A minibinder against a phosphohistidine phosphatase

Our starting design is a helical minibinder of 73 residues that rests its fourth and fifth helices and its C-terminal tail on a phosphohistidine phosphatase from Dermabacteraceae. All the complexes here are computer models, and the binding outcomes are predictions drawn from them, not measurements.

The target sequence is: MRHGKAENSAPTDKERPLASKGVTQARAVGDYLRSQGICPTRVLVSSAQRTRDTWDALRPGLPDFDGDVSVHDEFYATGPAEVLEELHRLPADESVVLVIGHEPVMSSLASHLADEESSDSGATAQVRLGMPTGSVSVFSGRLGSWAELGEDSLSLHALLRG

The binder starts as: GPIDFEKIVDENVELFKNITPEGLKEFVDAMAAHSKKYPDRAQIVRVYFKLLKIVPPELKYLLAELFFRNFFD

The two are predicted to dock like this:
């Protein structure tokens, strides 16, 4: 997921909070995930204020959420390989993982993971153009462990705009 | 015509390994000005990921901020 629309003004870029439009976008994603029966078991969030605010705004749409949330400084100024390395460390019993981060990392990682043959062609084309603020790319796959996560390892089903 | 910023980075790795905050800002400002006339998201993304691996570690947050404000906000 890419964070929602952020305010333009803050002491530093990393401290920019979510704007009211961004809160509305994140709420819509939470409601969508609930409507699809998707509840994360684990959430990994960039340490930037706008990504943490995105989770805080999204969470009320998931009243049954009881999983772990972790904050990752390394997601703020990183390439897709570094995010993937963090995902490789997840325990095998984490079955549904939500990552909240930034462009261009989120769209680049989504494009890398999507198996073209099993993925929705429209969603694949959209993530290659970049992910809008407050959008989520939805994947599934059959992996024995998160260490198997890699190029073309998942099916991309949709890109939801919040 | 269009400037190949990826080639500039590839040919000047030692310059970017030792770049100052001011130098980095000037480079990104030149990219931003160029992108208004010759938009190329794919080049901007490739340059961003290359610079993340090359620039001094203390400038990674500045690099991210410059790219977020100009290209990915």
């Amino acid at each position: 997921m890419r964070h929602g629309k952020a305010e333009n003004s803050a002491p530093t870029d990393k401290e920019r909070p979510l704007a009211s439009k961004g809160v509305t976008q994140a709420r819509a994603v939470g409601d969508y995930l609930r409507s699809q029966g998707i509840c994360p078991t684990r959430v990994l969030v960039s340490s930037a204020q706008r990504t943490r605010d995105t989770w805080d705004a999204l969470r009320p749409g998931l009243p049954d959420f009881d999983g772990d949330v972790s904050v990752h400084d390394e997601f703020y100024a990183t390439g897709p390989a570094e995010v993937l390395e963090e995902l490789h460390r997840l325990p095998a019993d984490e079955s549904v993982v939500l990552v909240i981060g930034h462009e261009p990392v989120m769209s680049s990682l989504a494009s890398h993971l999507a198996d073209e043959e099993s993925s929705d062609s429209g969603a694949t084309a959209q993530v290659r153009l970049g992910m809008p603020t407050g959008s989520v790319s939805v994947f599934s796959g059959r992996l024995g462990s998160w260490a198997e996560l890699g190029e073309d390892s998942l099916s991309l089903h949709a890109l939801l705009r919040g | 015509g269009p400037i190949d910023f990826e080639k500039i980075v590839d040919e000047n790795v030692e310059l970017f390994k030792n770049i100052t905050p001011e130098g980095l800002k000037e480079f990104v400002d030149a990219m931003a000005a160029h992108s208004k006339k010759y938009p190329d998201r794919a080049q901007i993304v490739r340059v961003y990921f290359k610079l993340l691996k090359i620039v001094p570690p203390e400038l990674k947050y500045l690099l991210a901020e410059l790219f977020f404000r100009n290209f990915f906000d």

On the binder's fourth helix, Arg41 forms a salt bridge with target Glu103, while Val45, Tyr48 and Phe49 gather around target Pro104, and Leu52 lies against target Ala77 and Thr78. On the fifth helix, Tyr61, Ala64 and Phe68 meet target Tyr76, Glu65 touches target Asp13, and Arg69 hydrogen-bonds to the backbone of target Asn8. In the tail, Phe72 leans on target Glu103 and Pro104, and Asp73 pairs with target Arg16. We compare each trial with the best design so far, which we call the reference.

Trial 1 is V13P, and predicted affinity is higher. Position 13 lies in the binder's second helix, where neither valine nor proline keeps contact with the target. Far along the chain, binder Asp73 gains a backbone hydrogen bond to target Arg2. Proline restricts the backbone and might act indirectly, but the contacts do not show how. Pro13 joins the reference.

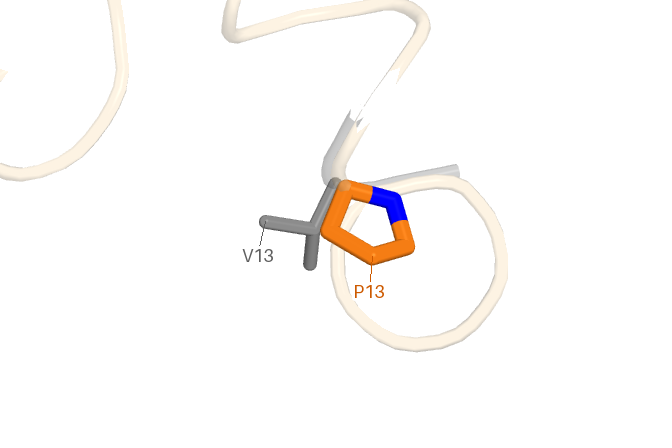
V13P, with the old side chain in gray and the new one in orange; target residues, blue in these close-ups, are too distant to appear here. Dashes in these pictures mark polar contacts in a single prediction; some don't hold up in repeat predictions, and the text doesn't count them.

Trial 2, P2K, scores below the reference. This binder loop position is away from the target before and after. Binder Asp73 trades its backbone hydrogen bond to target Arg2 for salt bridges with target Arg2 and Arg50, but also approaches the like-charged target Asp13. These mixed shifts offer no clear explanation, and Pro2 stays.

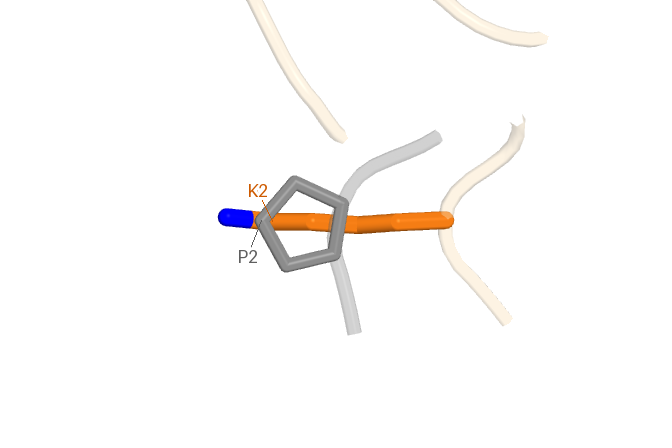
P2K, with no target residue near enough to be drawn.

With A64S in trial 3, the modelled interaction gets much weaker. Binder Ala64 nestles against target Tyr76 and Ala77, whereas serine touches only Ala77. The bond from binder Asp73 to target Arg2 also goes. A hydroxyl is probably a poor fit in this close, nonpolar spot, so we keep alanine.

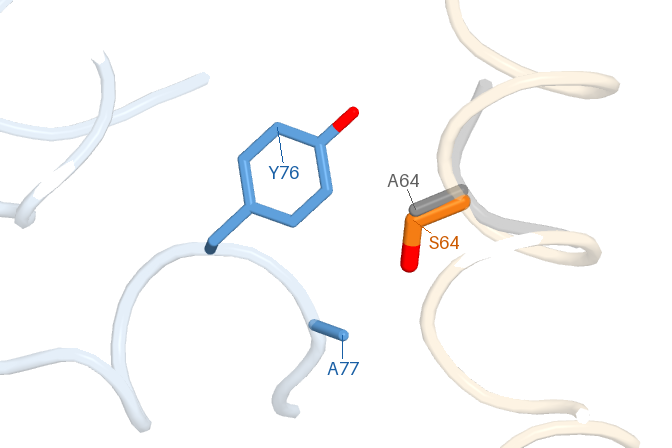
A64S beside target Tyr76 and Ala77.

Trial 4 combines Y48V/F49W, and the modelled interface deteriorates sharply. In the reference, binder Tyr48 covers target Pro104, and Phe49 fits among target Gly79, Pro80, Pro104, Val105 and Ser108. The variant has no reliable placement on the target. Valine may cover too little, or tryptophan may be too bulky, but we cannot separate the two, and both are dropped.

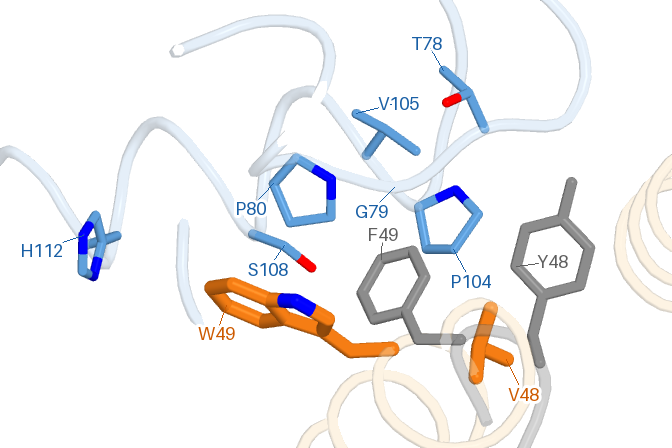
Y48V/F49W with target Gly79, Pro80, Pro104, Val105 and Ser108 among the surrounding residues.

In trial 5, F72I gives far lower predicted affinity. Binder Phe72 lies against target Glu103 and Pro104 and makes a backbone hydrogen bond to target Arg2. With isoleucine, the model cannot settle on how the proteins meet. Both side chains are hydrophobic, which suggests that the ring's reach and flat shape matter. Phe72 remains.

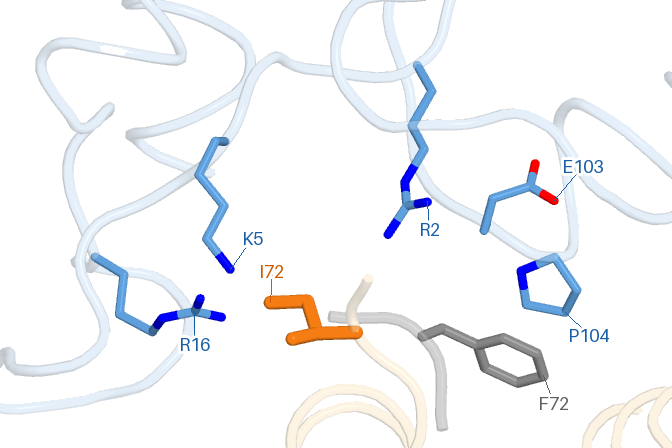
F72I laid onto the earlier design's pose, near target Arg2, Glu103 and Pro104.

Trial 6 makes D73N, and the modelled interface improves. The binder's terminal aspartate has a salt bridge with target Arg16 and a backbone hydrogen bond to target Arg2. Asparagine instead hydrogen-bonds to target Asn8 and Arg16, with a backbone bond to Arg16 as well. An amide can both donate and accept hydrogen bonds, which may suit this polar patch better than a charge does. We carry Asn73 forward.

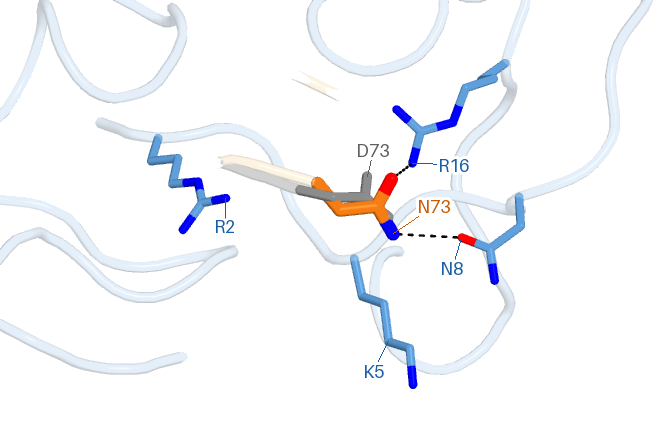
D73N among target Arg2, Lys5, Asn8 and Arg16.

E65A, in trial 7, is predicted to destabilize the complex severely. In the current reference, binder Glu65 rests against target Asp13 and hydrogen-bonds to its backbone. Alanine is short and has no polar group, and the variant's position on the target becomes uncertain. Glutamate seems useful here despite the neighbouring acid, and it stays.

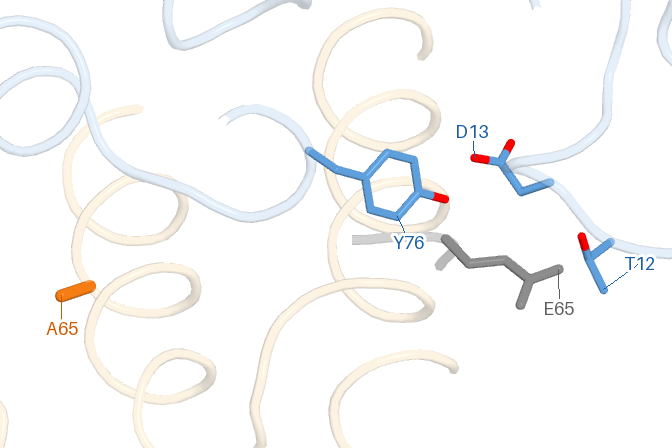
E65A laid onto the earlier design's pose, beside target Thr12, Asp13 and Tyr76.

Trial 8, R69A/F72I, scores far below the reference. Binder Arg69 bonds to the backbone of target Asn8 and touches target Asp13, though it sits near the positive target Arg16. Binder Phe72 lies on target Glu103 and Pro104. No dependable arrangement emerges without them, and we discard the pair. Since F72I alone already has that effect, we learn little about Arg69.

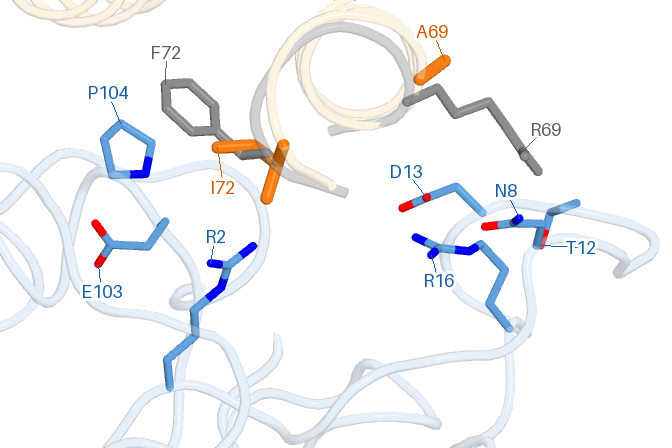
R69A/F72I laid onto the earlier design's pose, with target Asn8, Asp13, Arg16, Glu103 and Pro104.

Trial 9 tries A64H, and predicted affinity falls steeply. A polar ring replaces the binder methyl group that sits against target Tyr76 and Ala77, and the docking becomes unreliable. Histidine is probably too large for the space, though serine's result suggests that polarity could also count. The reference is unchanged.

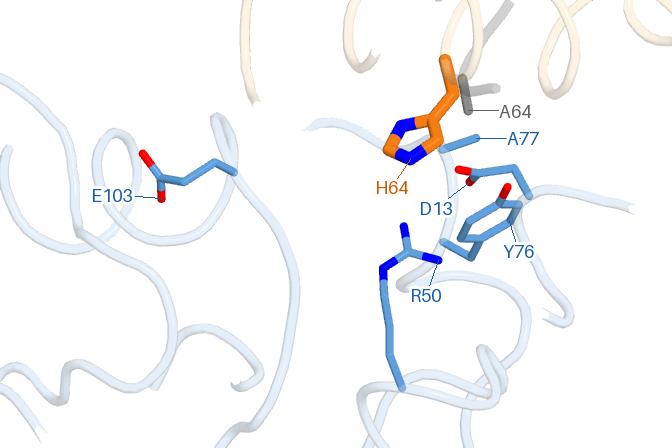
A64H near target Asp13, Arg50, Tyr76, Ala77 and Glu103.

With L52F in trial 10, the modelled interaction gets weaker. Like leucine, phenylalanine at this binder position touches target Ala77 and Thr78, but binder Ala64 loses contact with target Tyr76. The larger ring may nudge the neighbouring helix out of its close fit. We retain Leu52.

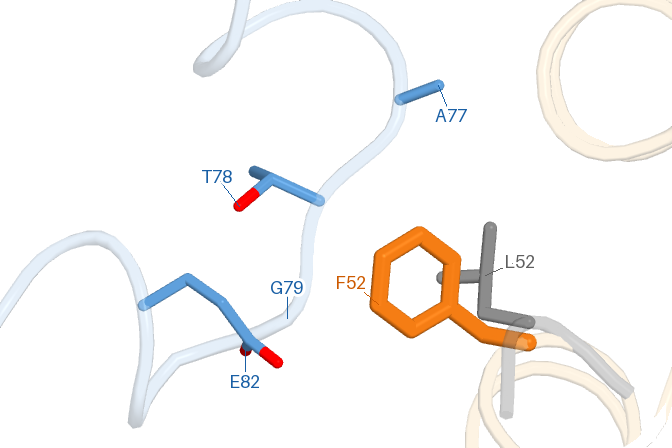
L52F beside target Ala77, Thr78, Gly79 and Glu82.

Trial 11, A64D, scores far below the reference. It brings a charge to the place where binder Ala64 meets target Tyr76 and Ala77, and the model finds no convincing complex. Burying a carboxylate is usually costly. Taken together, serine, histidine and aspartate suggest a site for something small and nonpolar, so alanine stays.

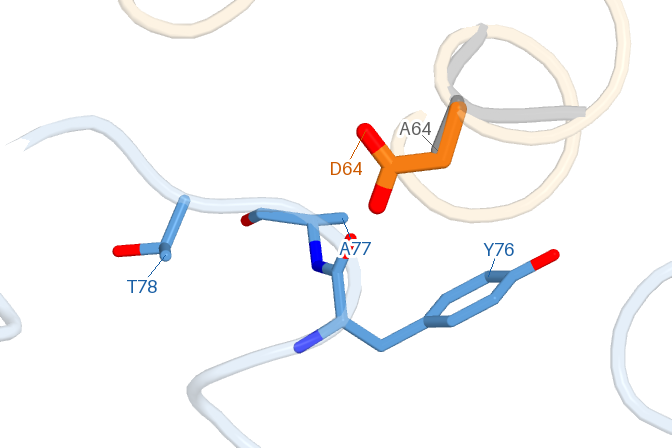
A64D laid onto the earlier design's pose, next to target Tyr76, Ala77 and Thr78.

In trial 12, E65Y makes the modelled interface deteriorate badly, leaving the binder without a well-defined position. Tyrosine has ample bulk, but presumably cannot reproduce the way binder Glu65 lies against target Asp13 and bonds to its backbone. As with alanine, losing that flexible polar side chain may be the problem. We keep glutamate.

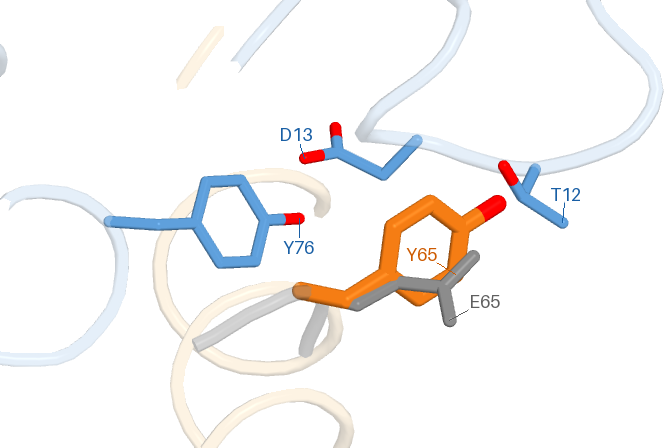
E65Y laid onto the earlier design's pose, near target Thr12, Asp13 and Tyr76.

Trial 13 pairs R69Y/N73T, and predicted affinity is much lower. In the reference, binder Arg69 and Asn73 both hydrogen-bond to target Asn8, and Asn73 also engages target Arg16. The variant cannot be placed with confidence. Its hydroxyls may be unable to rebuild this network, but either change could be responsible, and neither is kept.

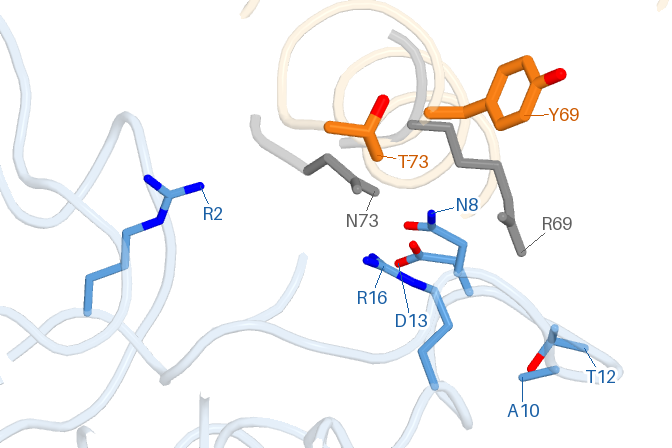
R69Y/N73T laid onto the earlier design's pose, around target Asn8, Asp13 and Arg16.

Trial 14 brings Y61E/F68Y, and the modelled interaction gets stronger. Binder Tyr61 at this stage lies against target Tyr76 and Ala77. Glutamate gives up Ala77, keeps Tyr76 and forms a salt bridge with target Lys14. At binder position 68, tyrosine preserves phenylalanine's contacts with target Asp13, Tyr76 and His102 and adds a hydrogen bond to the Tyr76 backbone. Both new interactions are plausible contributors, though this trial cannot divide the credit. The pair enters the reference.

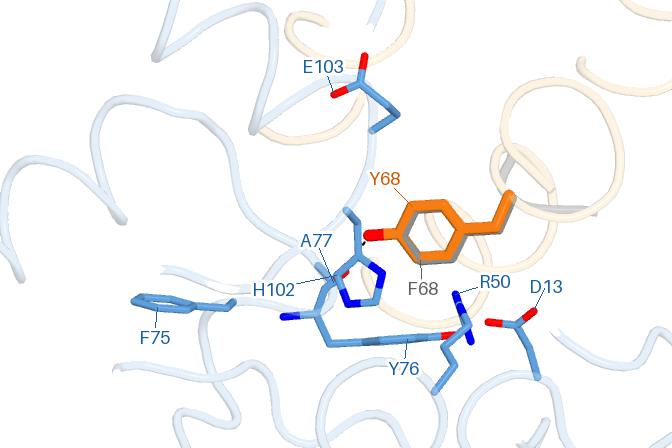
The F68Y change, with target Asp13, Tyr76 and His102 among the residues around it.

L52A, in trial 15, lowers predicted affinity. Binder Leu52 reaches target Ala77 and Thr78, while alanine makes no lasting contact with the target. Alongside the phenylalanine result, this points to a medium-sized hydrophobic side chain, and leucine remains.

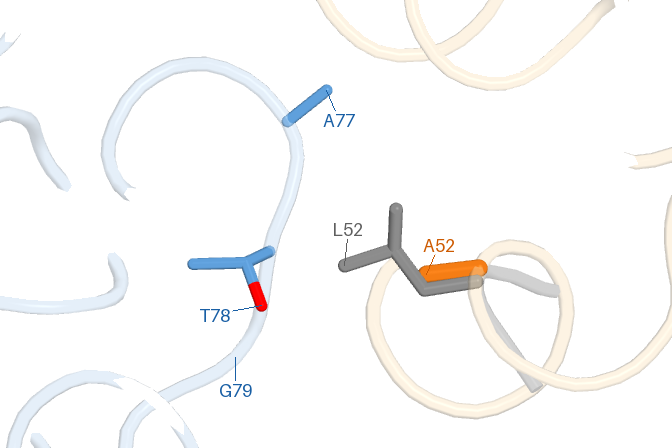
L52A opposite target Ala77, Thr78 and Gly79.

Trial 16, E61L, is predicted to destabilize the complex. Leucine at this binder position still touches target Tyr76 but cannot make glutamate's salt bridge with target Lys14. With Tyr68 present in both designs, we can infer that the charge pair contributes in its own right. Glu61 stays.

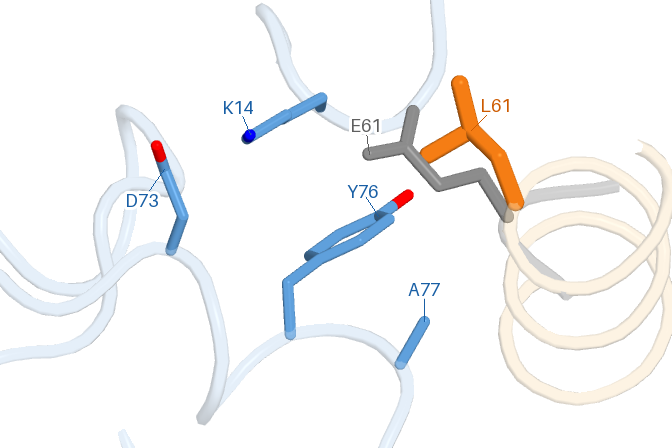
E61L near target Lys14, Tyr76 and Ala77.

With E61D in trial 17, predicted affinity is essentially unchanged. The binder's aspartate keeps both the salt bridge with target Lys14 and the contact with target Tyr76. Negative charge appears to matter more here than exact length. With nothing gained, the reference keeps glutamate.

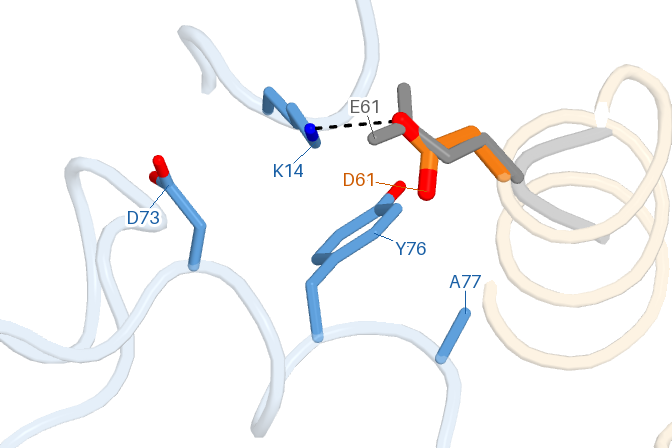
E61D near target Lys14, Tyr76 and Ala77.

Trial 18 combines V45L/L52F and scores far below the reference. Binder Val45 sits on target Pro104, and Leu52 on target Ala77 and Thr78. With both enlarged, the model gives no trustworthy binding arrangement. Crowding is a reasonable guess, since L52F is already unfavorable in an earlier reference, but V45L is never tested alone. Neither is adopted.

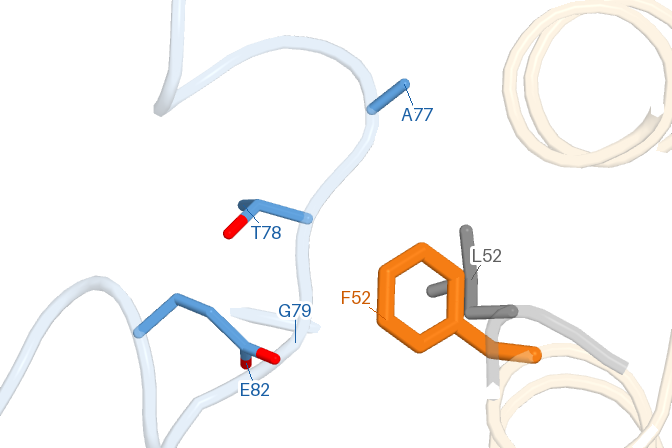
The L52F change beside target Ala77, Thr78, Gly79 and Glu82.

The best design overall is therefore the one from trial 14, carrying V13P/Y61E/F68Y/D73N. Its predicted affinity is far higher than the starting design's, and its interface is modelled with confidence.

Its sequence is: GPIDFEKIVDENPELFKNITPEGLKEFVDAMAAHSKKYPDRAQIVRVYFKLLKIVPPELKELLAELFYRNFFN

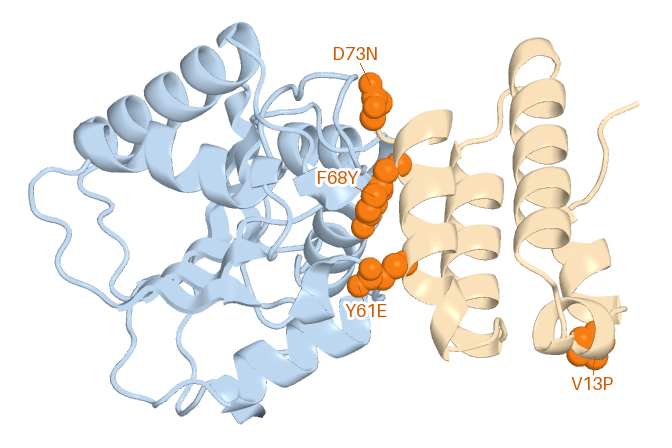
The whole final complex, with the target in pale blue, the binder in pale orange and the side chains that differ from the start as orange spheres.

So what does this target want? The predictions favor hydrophobic cover around its Pro104, supplied by binder Val45, Tyr48, Phe49 and Phe72, with the ring at 72 preferred to isoleucine. Against target Tyr76, Ala77 and Thr78, they favor a small alanine at binder position 64 and a medium-sized leucine at 52. Binder Tyr68 adds a hydrogen bond to the target backbone here, though it is only tried with a partner change.

Among the polar contacts, the models favor an acid at binder position 61 for target Lys14, glutamate at 65 for the backbone of target Asp13, and asparagine at 73 for target Asn8 and Arg16. Binder Arg41 and Arg69 reach target Glu103 and Asn8 respectively, but neither is tested alone. Away from the interface, proline is favored at binder positions 2 and 13, for reasons the contacts leave open. The predictions argue against polarity or bulk at binder position 64, a much larger or smaller residue at 52, losing the acids at 61 and 65, and disturbing the close fit around target Pro104.